Ester cyclase and a 65-residue minibinder: one change after another

The target is ester cyclase from Actinomycetes, possibly one domain of it, with this sequence: MAVVSDDERNKAVIRRVFDEFVNRGDFSVVDEIYRADVVDHQPLPGAPKGIPGVKYTIAGLRAGFPDLHVTIEDMSAHADHVVIHNTWRGTHLGEFLGLPPTGRAIEFTGVVVWRLTGGLIAERWGIGVDSNMLAVLGMKGLAPGARNGTRRNGTAKPPLSG
The minibinder starts out as: MTDEELRREMRELAEDYARNDPDDPLAQAIKLILREVASGDFDSESFESRELEKFIEYLKERRRR

A model of the two together, with the target as the first chain:
Amino acid sequence: MAVVSDDERNKAVIRRVFDEFVNRGDFSVVDEIYRADVVDHQPLPGAPKGIPGVKYTIAGLRAGFPDLHVTIEDMSAHADHVVIHNTWRGTHLGEFLGLPPTGRAIEFTGVVVWRLTGGLIAERWGIGVDSNMLAVLGMKGLAPGARNGTRRNGTAKPPLSG
Amino acid sequence: MTDEELRREMRELAEDYARNDPDDPLAQAIKLILREVASGDFDSESFESRELEKFIEYLKERRRR
């Protein structure tokens, strides 16, 4: 089998994001499957741009939820996009966004839209993911990065203070 | 933009994308997002609403090309 369609290649890349990076904590995978200038439209507060921001965001999630696990429920790919519907599970056992652990279990769904170029992740839209996570933690209104309404400038505000 | 306006815009975009390819992942994404929004109260001034507006603008710009 020498040839894999662009759709199948792109789906395989997105599976690696969850199977290797998010779910198993293999951060070196990010350098293999993401463009250096990747744009994440819903990063954690304080995340830098590009690959460092991707690693920062997942590191924060894994620190707050050491048992974090994301299941891909559905995946579709065409042209330069992959879209997934996923379920996020974990237990709030570590500090997250400056808040002490609550011990609460989380489970929520989300939609993630990925754009890839040359088999590398260029752009991510995590629609409803961060808001749903914050809602189940009782942190609604503390959404990552959005309150300033622009880019996350280098003068980071303290994480959401409420 | 009101929740009703956002939903109308999203439905129209889903129809536009699906006209070319009914299995288009972007049309699928819009339908999934509308389902997620319907499961909770959606406020046009919330963080989630602003991110949806940005995503809608992305879809509009992409269709122009």
């Amino acid at each position: 089998m020498a040839v894999v369609s662009d759709d199948e290649r792109n789906k395989a890349v997105i599976r690696r994001v969850f199977d290797e990076f998010v779910n198993r904590g293999d951060f070196s995978v990010v350098d293999e499957i993401y463009r250096a200038d990747v744009v994440d439209h819903q990063p954690l507060p304080g995340a830098p741009k590009g690959i460092p921001g991707v690693k920062y965001t997942i590191a924060g999630l894994r620190a707050g939820f050491p048992d974090l696990h994301v299941t891909i429920e559905d995946m579709s790919a065409h042209a330069d996009h992959v879209v997934i519907h996923n379920t996020w599970r974990g237990t709030h056992l570590g500090e997250f966004l400056g808040l002490p652990p609550t011990g609460r279990a989380i489970e929520f769904t989300g939609v993630v839209v990925w754009r890839l170029t040359g088999g590398l992740i260029a752009e991510r839209w995590g629609i409803g993911v961060d808001s749903n996570m914050l809602a189940v933690l009782g942190m609604k209104g503390l959404a990552p990065g959005a309150r300033n309404g622009t880019r996350r400038n280098g003068t980071a505000k303290p994480p959401l203070s409420g | 933009m009101t929740d009703e306006e956002l939903r109308r815009e999203m439905r129209e975009l889903a129809e536009d994308y699906a006209r070319n390819d009914p299995d288009d992942p972007l049309a699928q994404a819009i339908k999934l997002i509308l389902r997620e929004v319907a499961s909770g109260d959606f406020d046009s001034e919330s963080f989630e609403s602003r991110e949806l507006e940005k995503f809608i603008e992305y879809l509009k710009e992409r269709r122009r090309r």
Structures and outcomes alike come from a prediction model's scoring of the interface, and no experiment has confirmed any of them.

What happens when the binder's third helix swaps a positive charge for a negative one near its end? The change is R62E. In the starting design, Arg62 forms a salt bridge with the target's Asp80 and rests against the target's His81. Is the R62E variant going to bind the target worse?

No, better, according to the prediction, and the change is carried forward. Glu62 still rests against His81, but its negative charge now sits close to that of Asp80. Binder residues Glu51 and Leu52 also lose some packing, against the target's Gln42 and Ile127. None of this explains a gain, so the reason stays open.

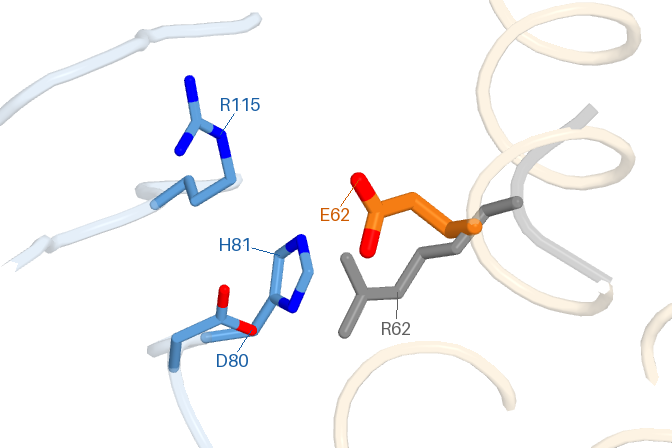
Close-up of R62E, with the old side chain in gray, the new one in orange and the target's Asp80, His81 and Arg115 in blue. Each close-up shows one of several predicted models, with close polar atoms joined by dashes; the text follows the consensus of the predictions, so the two can differ.

What does a smaller ring do at position 58? Tyr58, on the binder's third helix, hydrogen-bonds to the target's His81 and packs against the target's Glu123 and Trp125. The change is Y58H. Does this variant bind the target less well than the best design so far?

Yes, far less well, the model predicts, so Tyr58 stays. The variant gets no trustworthy placement on the target, which leaves no new contacts to read. A likely reason is that histidine's smaller, more polar ring is a poorer partner for Trp125.

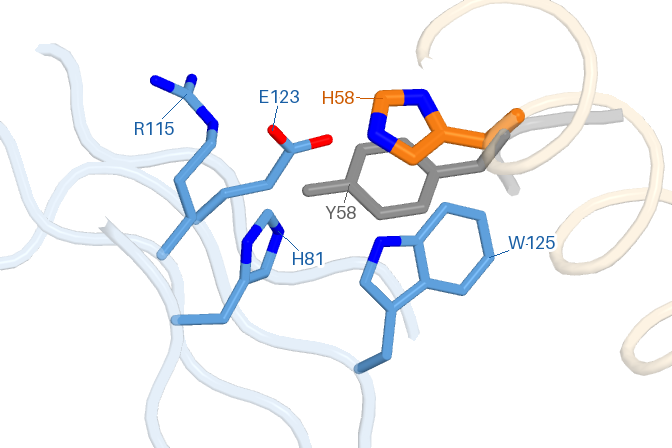
Close-up of Y58H, the variant laid onto the earlier design's pose, with the target's His81, Arg115, Glu123 and Trp125.

Can position 51 take the opposite charge? Glu51, on the third helix, hydrogen-bonds to the target's Gln42. The change is E51K. How would you characterise its impact on the bound state?

The bound state is destabilised, by prediction, and the change is dropped. Lys51 packs against Gln42 instead of hydrogen-bonding to it, and forms a salt bridge with the target's Asp130. The binder also shifts, bringing its own Glu48 close to Asp130, where like charges should repel. That repulsion may be part of the cost, since the new salt bridge evidently doesn't make up the difference.

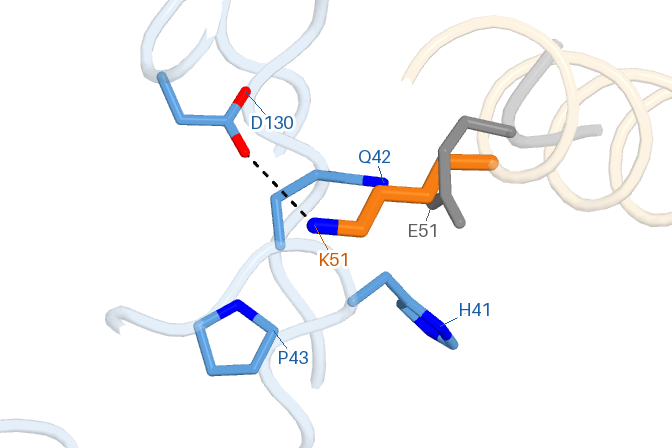
Close-up of E51K, with the target's His41, Gln42, Pro43 and Asp130.

Does a residue that touches nothing matter? Phe42 sits in the loop between the binder's second and third helices and has no steady contact with the target. The change is F42L. Is its effect on affinity positive, negative or null?

Null, as far as the model can tell, and the best design so far is kept. Leu42 makes no steady contact either. The binder does shift a little, and its Gln28 picks up a hydrogen bond to the target's Ser76, but the prediction shows no benefit from it. With no contact at stake, one hydrophobic side chain probably does as well here as another.

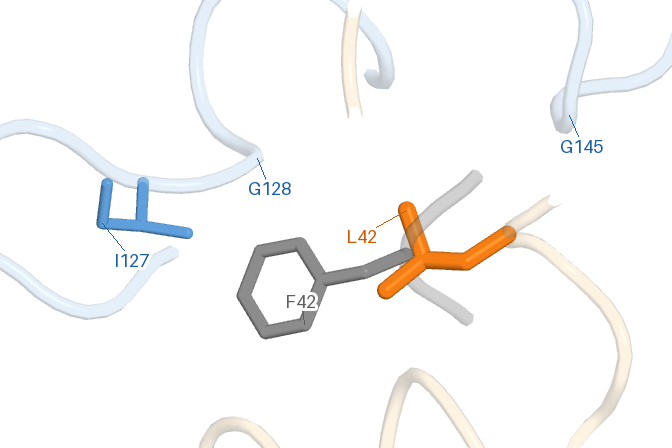
Close-up of F42L, with the target's Ile127, Gly128 and Gly145.

What if two positions on the third helix change together? L52F enlarges a leucine that only grazes the target's Ile127, while E62R restores the starting arginine in place of Glu62, which lies near the target's Asp80 and rests on His81. Is the L52F, E62R variant going to bind the target worse?

Yes, worse, in the model's estimate, and neither change is kept. Phe52 now packs properly against Ile127, and Arg62 regains its salt bridge with Asp80 while still touching His81, yet the binder shifts and the result declines. Undoing R62E could account for this, since that change was predicted to help, but the pair doesn't show how much belongs to Phe52.

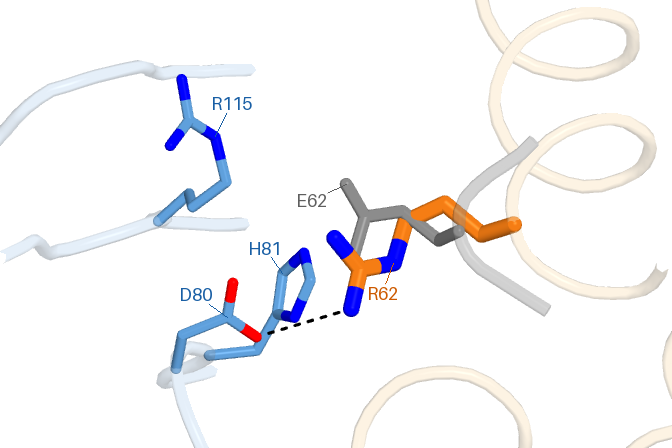
Close-up of E62R, with the target's Asp80, His81 and Arg115.

How much room is there around position 29? Ala29 is a small residue on the binder's second helix, packed against the target's Val83. The change is A29I. Does this variant bind the target less well than the best design so far?

Yes, far less well, by prediction, and alanine remains. The model can't place the variant reliably, so no contacts can be given for Ile29. Isoleucine is as hydrophobic as the site would seem to want, which makes its extra bulk the likelier problem.

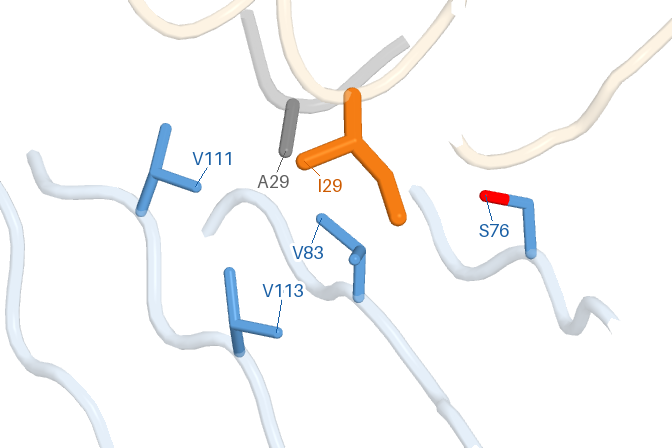
Close-up of A29I, with the target's Ser76, Val83, Val111 and Val113.

Would a flexible side chain do anything at position 42? Phe42, in the loop, still has no steady partner on the target. The change is F42M. How would you characterise its impact on the bound state?

The bound state is essentially unaltered in the prediction, and Phe42 is retained. Met42 has no steady contact with the target either. As with leucine, a hydrophobic residue gives way to another at a place that does not touch the target, which probably explains why so little happens.

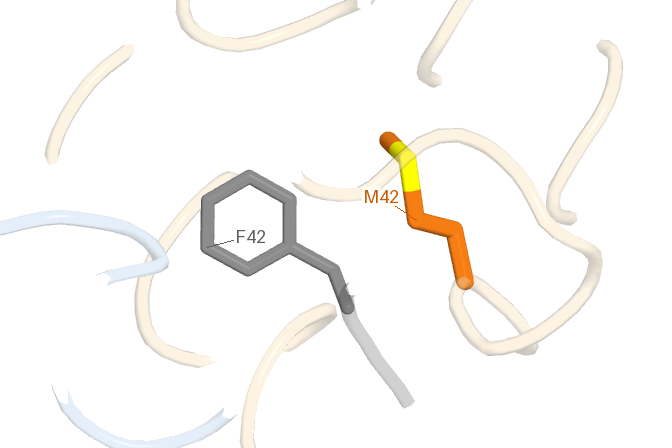
Close-up of F42M, the old binder laid onto the new pose, with no target residue close enough to be drawn.

Can position 55 accept one added hydroxyl group? Phe55, on the third helix, packs against three target residues: Val113, Trp125 and Ile127. The change is F55Y. Is its effect on affinity positive, negative or null?

Negative, and by a large margin in the prediction, so Phe55 stays. The model finds no dependable placement for the variant. Tyrosine keeps the aromatic ring and adds a polar group, so the likely trouble is that this group is poorly suited to such hydrophobic surroundings.

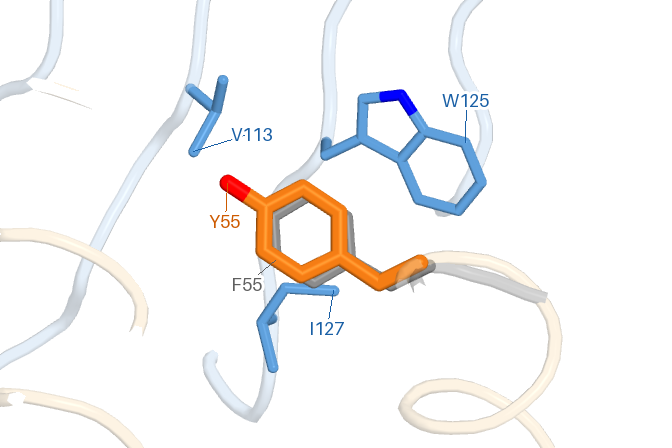
Close-up of F55Y, the variant laid onto the earlier design's pose, with the target's Val113, Trp125 and Ile127.

What about a very large side chain at position 29, where Ala29 packs against the target's Val83? The change is A29W. Is this variant going to bind the target worse?

Yes, worse, the model expects, and alanine is kept. Trp29 gains plenty: a hydrogen bond to the target's Ser76 and packing against His78, His81 and Val83. The binder shifts, and its Glu36 finds new contacts with Gly110, Val111 and Asn132. Meanwhile its Pro25 loses its packing on Ser76, Ala77 and Val83. The likely lesson is again one of size, with the bulky side chain displacing neighbours that already fitted.

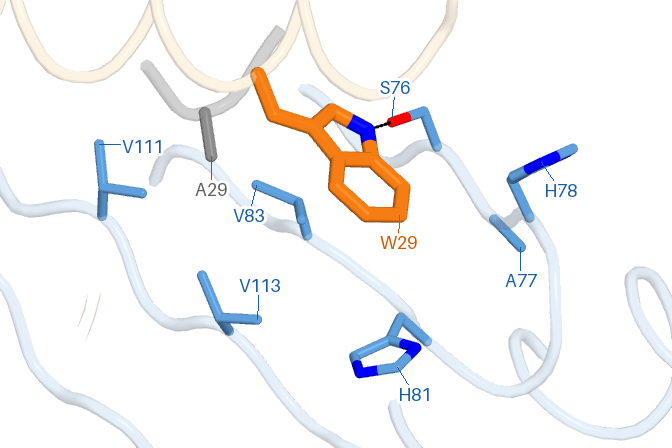
Close-up of A29W, with the target's Ser76, Ala77, His78, His81, Val83, Val111 and Val113.

Is position 52 fussy about its hydrophobic side chain? Leu52 just reaches the target's Ile127 from the third helix. The change is L52M. Does this variant bind the target less well than the best design so far?

No, about as well, by prediction, and the leucine is left in place. Met52 packs more fully against Ile127, and the binder's Glu36 adds packing on the target's His85. Leucine and methionine are similar in size and both hydrophobic, which probably explains the small difference.

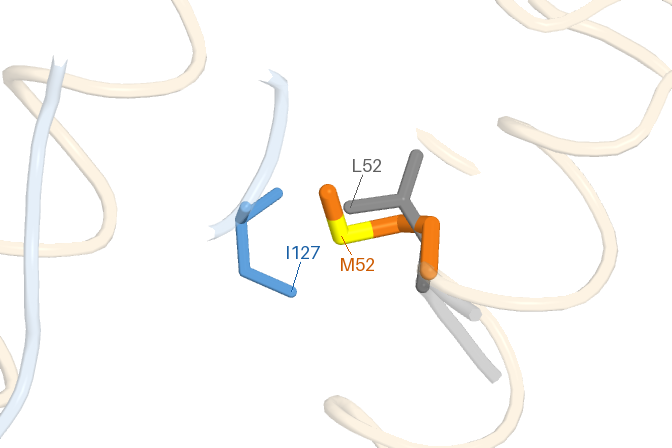
Close-up of L52M, with the target's Ile127.

What if two hydrophobic residues of the second helix turn polar at once? Pro25, at the helix's start, packs against the target's Ser76, Ala77, His78 and Val83; Leu32 packs against His85 and Val111. The changes are P25D and L32N. How would you characterise their joint impact on the bound state?

The bound state is strongly destabilised in the prediction, and both changes are dropped. No reliable placement emerges, so neither Asp25 nor Asn32 has contacts to report. Polar side chains are probably poor substitutes for hydrophobic packing here, though the pair cannot show which change does more harm.

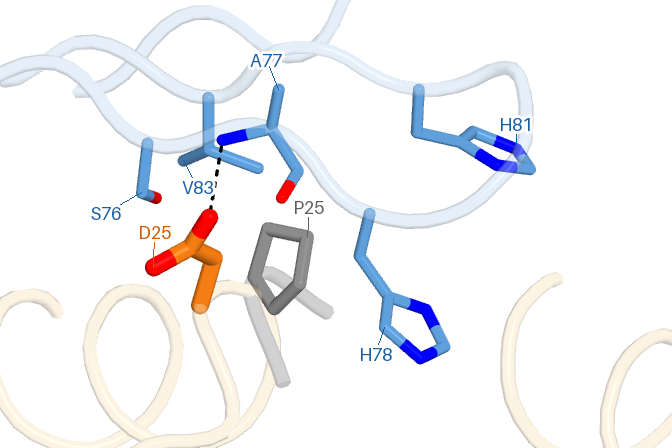
Close-up of P25D, with the target's Ser76, Ala77, His78, His81 and Val83.

Could a second change rescue tyrosine at position 55? Here F55Y is joined by Y58L. Phe55 packs against the target's Val113, Trp125 and Ile127, while Tyr58 hydrogen-bonds to His81 and packs against Glu123 and Trp125. Is the effect on affinity positive, negative or null?

Negative, and again by a large margin in the model, so both original residues stay. The variant has no dependable placement. F55Y alone is already predicted to be this kind of failure, so Leu58 evidently doesn't rescue it. Leucine also has no hydroxyl to offer His81, but its own share of the damage can't be separated.

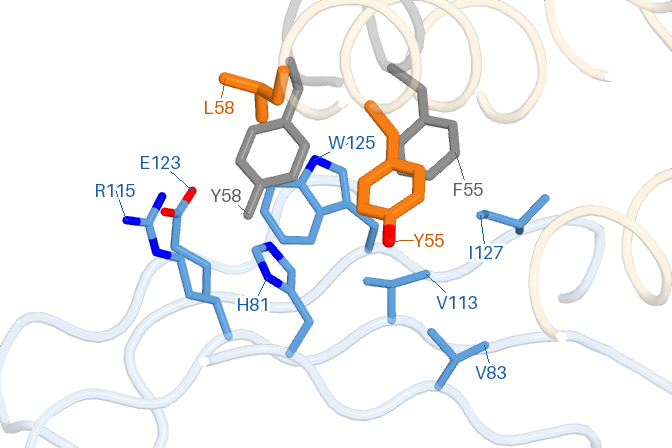
Close-up of F55Y and Y58L, with the target's His81, Val83, Val113, Arg115, Glu123, Trp125 and Ile127.

And a positive charge at position 55? F55K is paired with I33L on the second helix. Ile33 packs against the target's Val111 and Ile127, and Phe55 against Val113, Trp125 and Ile127. Is the I33L, F55K variant going to bind the target worse?

Yes, far worse, by prediction, and neither change is carried forward. Once more the model offers no placement to rely on. A charged lysine amid hydrophobic target residues is the likelier culprit, since I33L swaps one hydrophobic residue for another of equal size, but I33L is not tested alone.

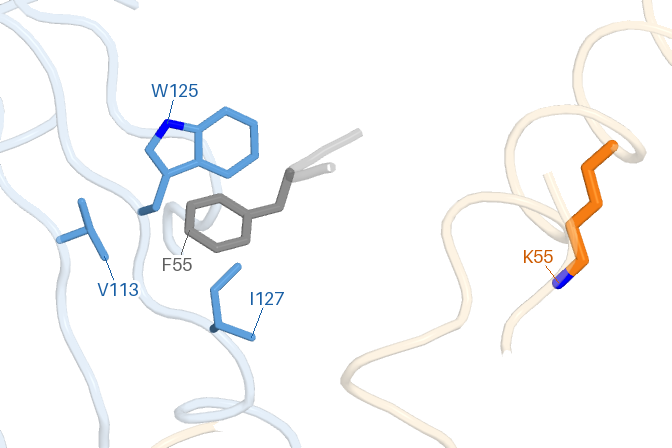
Close-up of F55K, the variant laid onto the earlier design's pose, with the target's Val113, Trp125 and Ile127.

Can a loop residue with no partner make a difference by changing charge? Asp23 lies just before the second helix and has no steady contact with the target. The change is D23R. Does this variant bind the target less well than the best design so far?

No, it is predicted to bind better, and Arg23 joins the best design so far. The binder shifts on the target, yet Arg23 makes no steady contact of its own. The contacts therefore don't explain the gain.

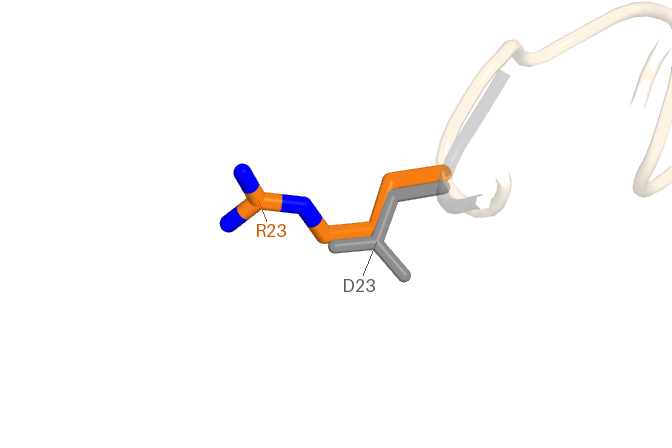
Close-up of D23R, the old binder laid onto the new pose, with no target residue close enough to be drawn.

What follows from two changes at opposite ends of the binding region? Asp24, in the loop beside Arg23, has no steady target contact; Phe47, on the third helix, packs against the target's Pro144. The changes are D24S and F47Q. How would you characterise their joint impact on the bound state?

The bound state is stabilised, according to the model, and both changes are carried forward. Ser24 makes only a faint contact with the target's His78, and Gln47 has no steady contact at all. As the binder shifts, Arg23 comes to pack against His78, while Glu51 loses its hydrogen bond to Gln42. The new arginine contact may help, but the gain can't be assigned to either change.

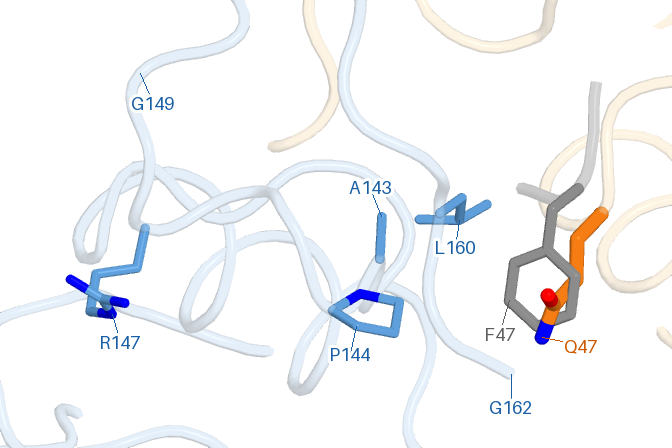
Close-up of F47Q, with the target's Ala143, Pro144, Arg147, Gly149, Leu160 and Gly162.

Does histidine at position 58 fare differently now that the rest of the binder has changed? Tyr58 still hydrogen-bonds to the target's His81 and packs on Glu123 and Trp125. The change is Y58H once more. Is its effect on affinity positive, negative or null?

Negative, and strongly so in the prediction; Tyr58 is kept. This time the variant can be placed. His58 retains the hydrogen bond to His81 and the packing on Trp125, but loses Glu123. The binder shifts, its Lys54 leaves Trp125, and its Glu51 ends up near the like-charged Asp130. Histidine's smaller ring probably fills the site less well, even with the hydrogen bond in place.

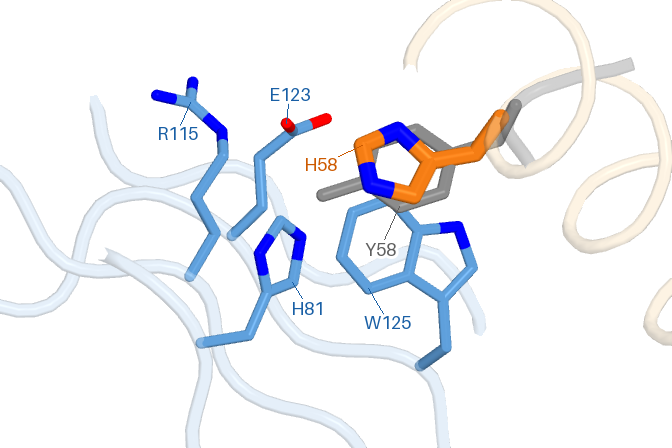
Close-up of Y58H in the newer design, with the target's His81, Arg115, Glu123 and Trp125.

Which design comes out on top? It is the one carrying R62E, D23R, D24S and F47Q, predicted to bind far better than the starting design: MTDEELRREMRELAEDYARNDPRSPLAQAIKLILREVASGDFDSESQESRELEKFIEYLKEERRR

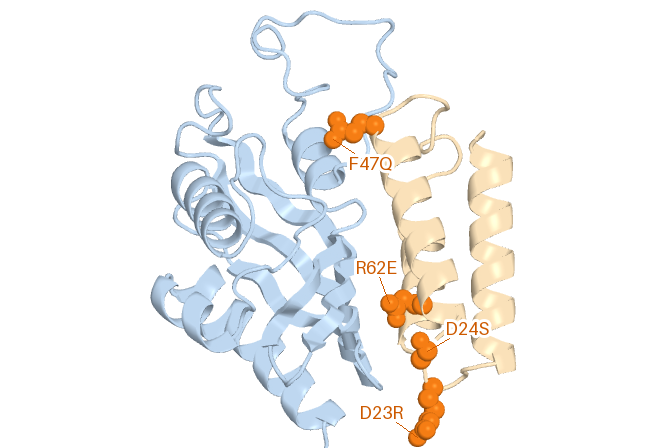
The whole complex, with the target in pale blue, the binder in pale orange and the side chains that differ from the start as orange spheres.

So what does this target want from a binder? The predictions favor a hydrophobic core with aromatic residues at two positions of the third helix. Position 55 wants phenylalanine against Val113, Trp125 and Ile127; a hydroxyl alone is costly, and lysine fails too, though only in a pair. Position 58 wants tyrosine, which combines a hydrogen bond to His81 with packing on Glu123 and Trp125. Histidine is a poor replacement in both designs where it is tried.

On the second helix, position 29 wants to stay small beside Val83, as both isoleucine and tryptophan are predicted to hurt. Pro25, Leu32 and Ile33 supply further hydrophobic packing. Polar replacements at 25 and 32 look unwise, though they are tested only together, and Ile33 is never tested alone. Glu36 hydrogen-bonds to His85 and Thr109 and is never changed, so its importance is presumed.

Around the edge, charge matters in ways the contacts don't always explain. Glutamate is favored over arginine at 62, despite Asp80 nearby, and over lysine at 51. Arginine is favored over aspartate at 23. Serine at 24 and glutamine at 47 help as a pair, with their separate shares unknown. Positions 42 and 52 tolerate similar hydrophobic residues. Above all, the predictions advise against polar groups facing the hydrophobic patch, against bulk at position 29, and against assuming that an extra contact or salt bridge means tighter binding.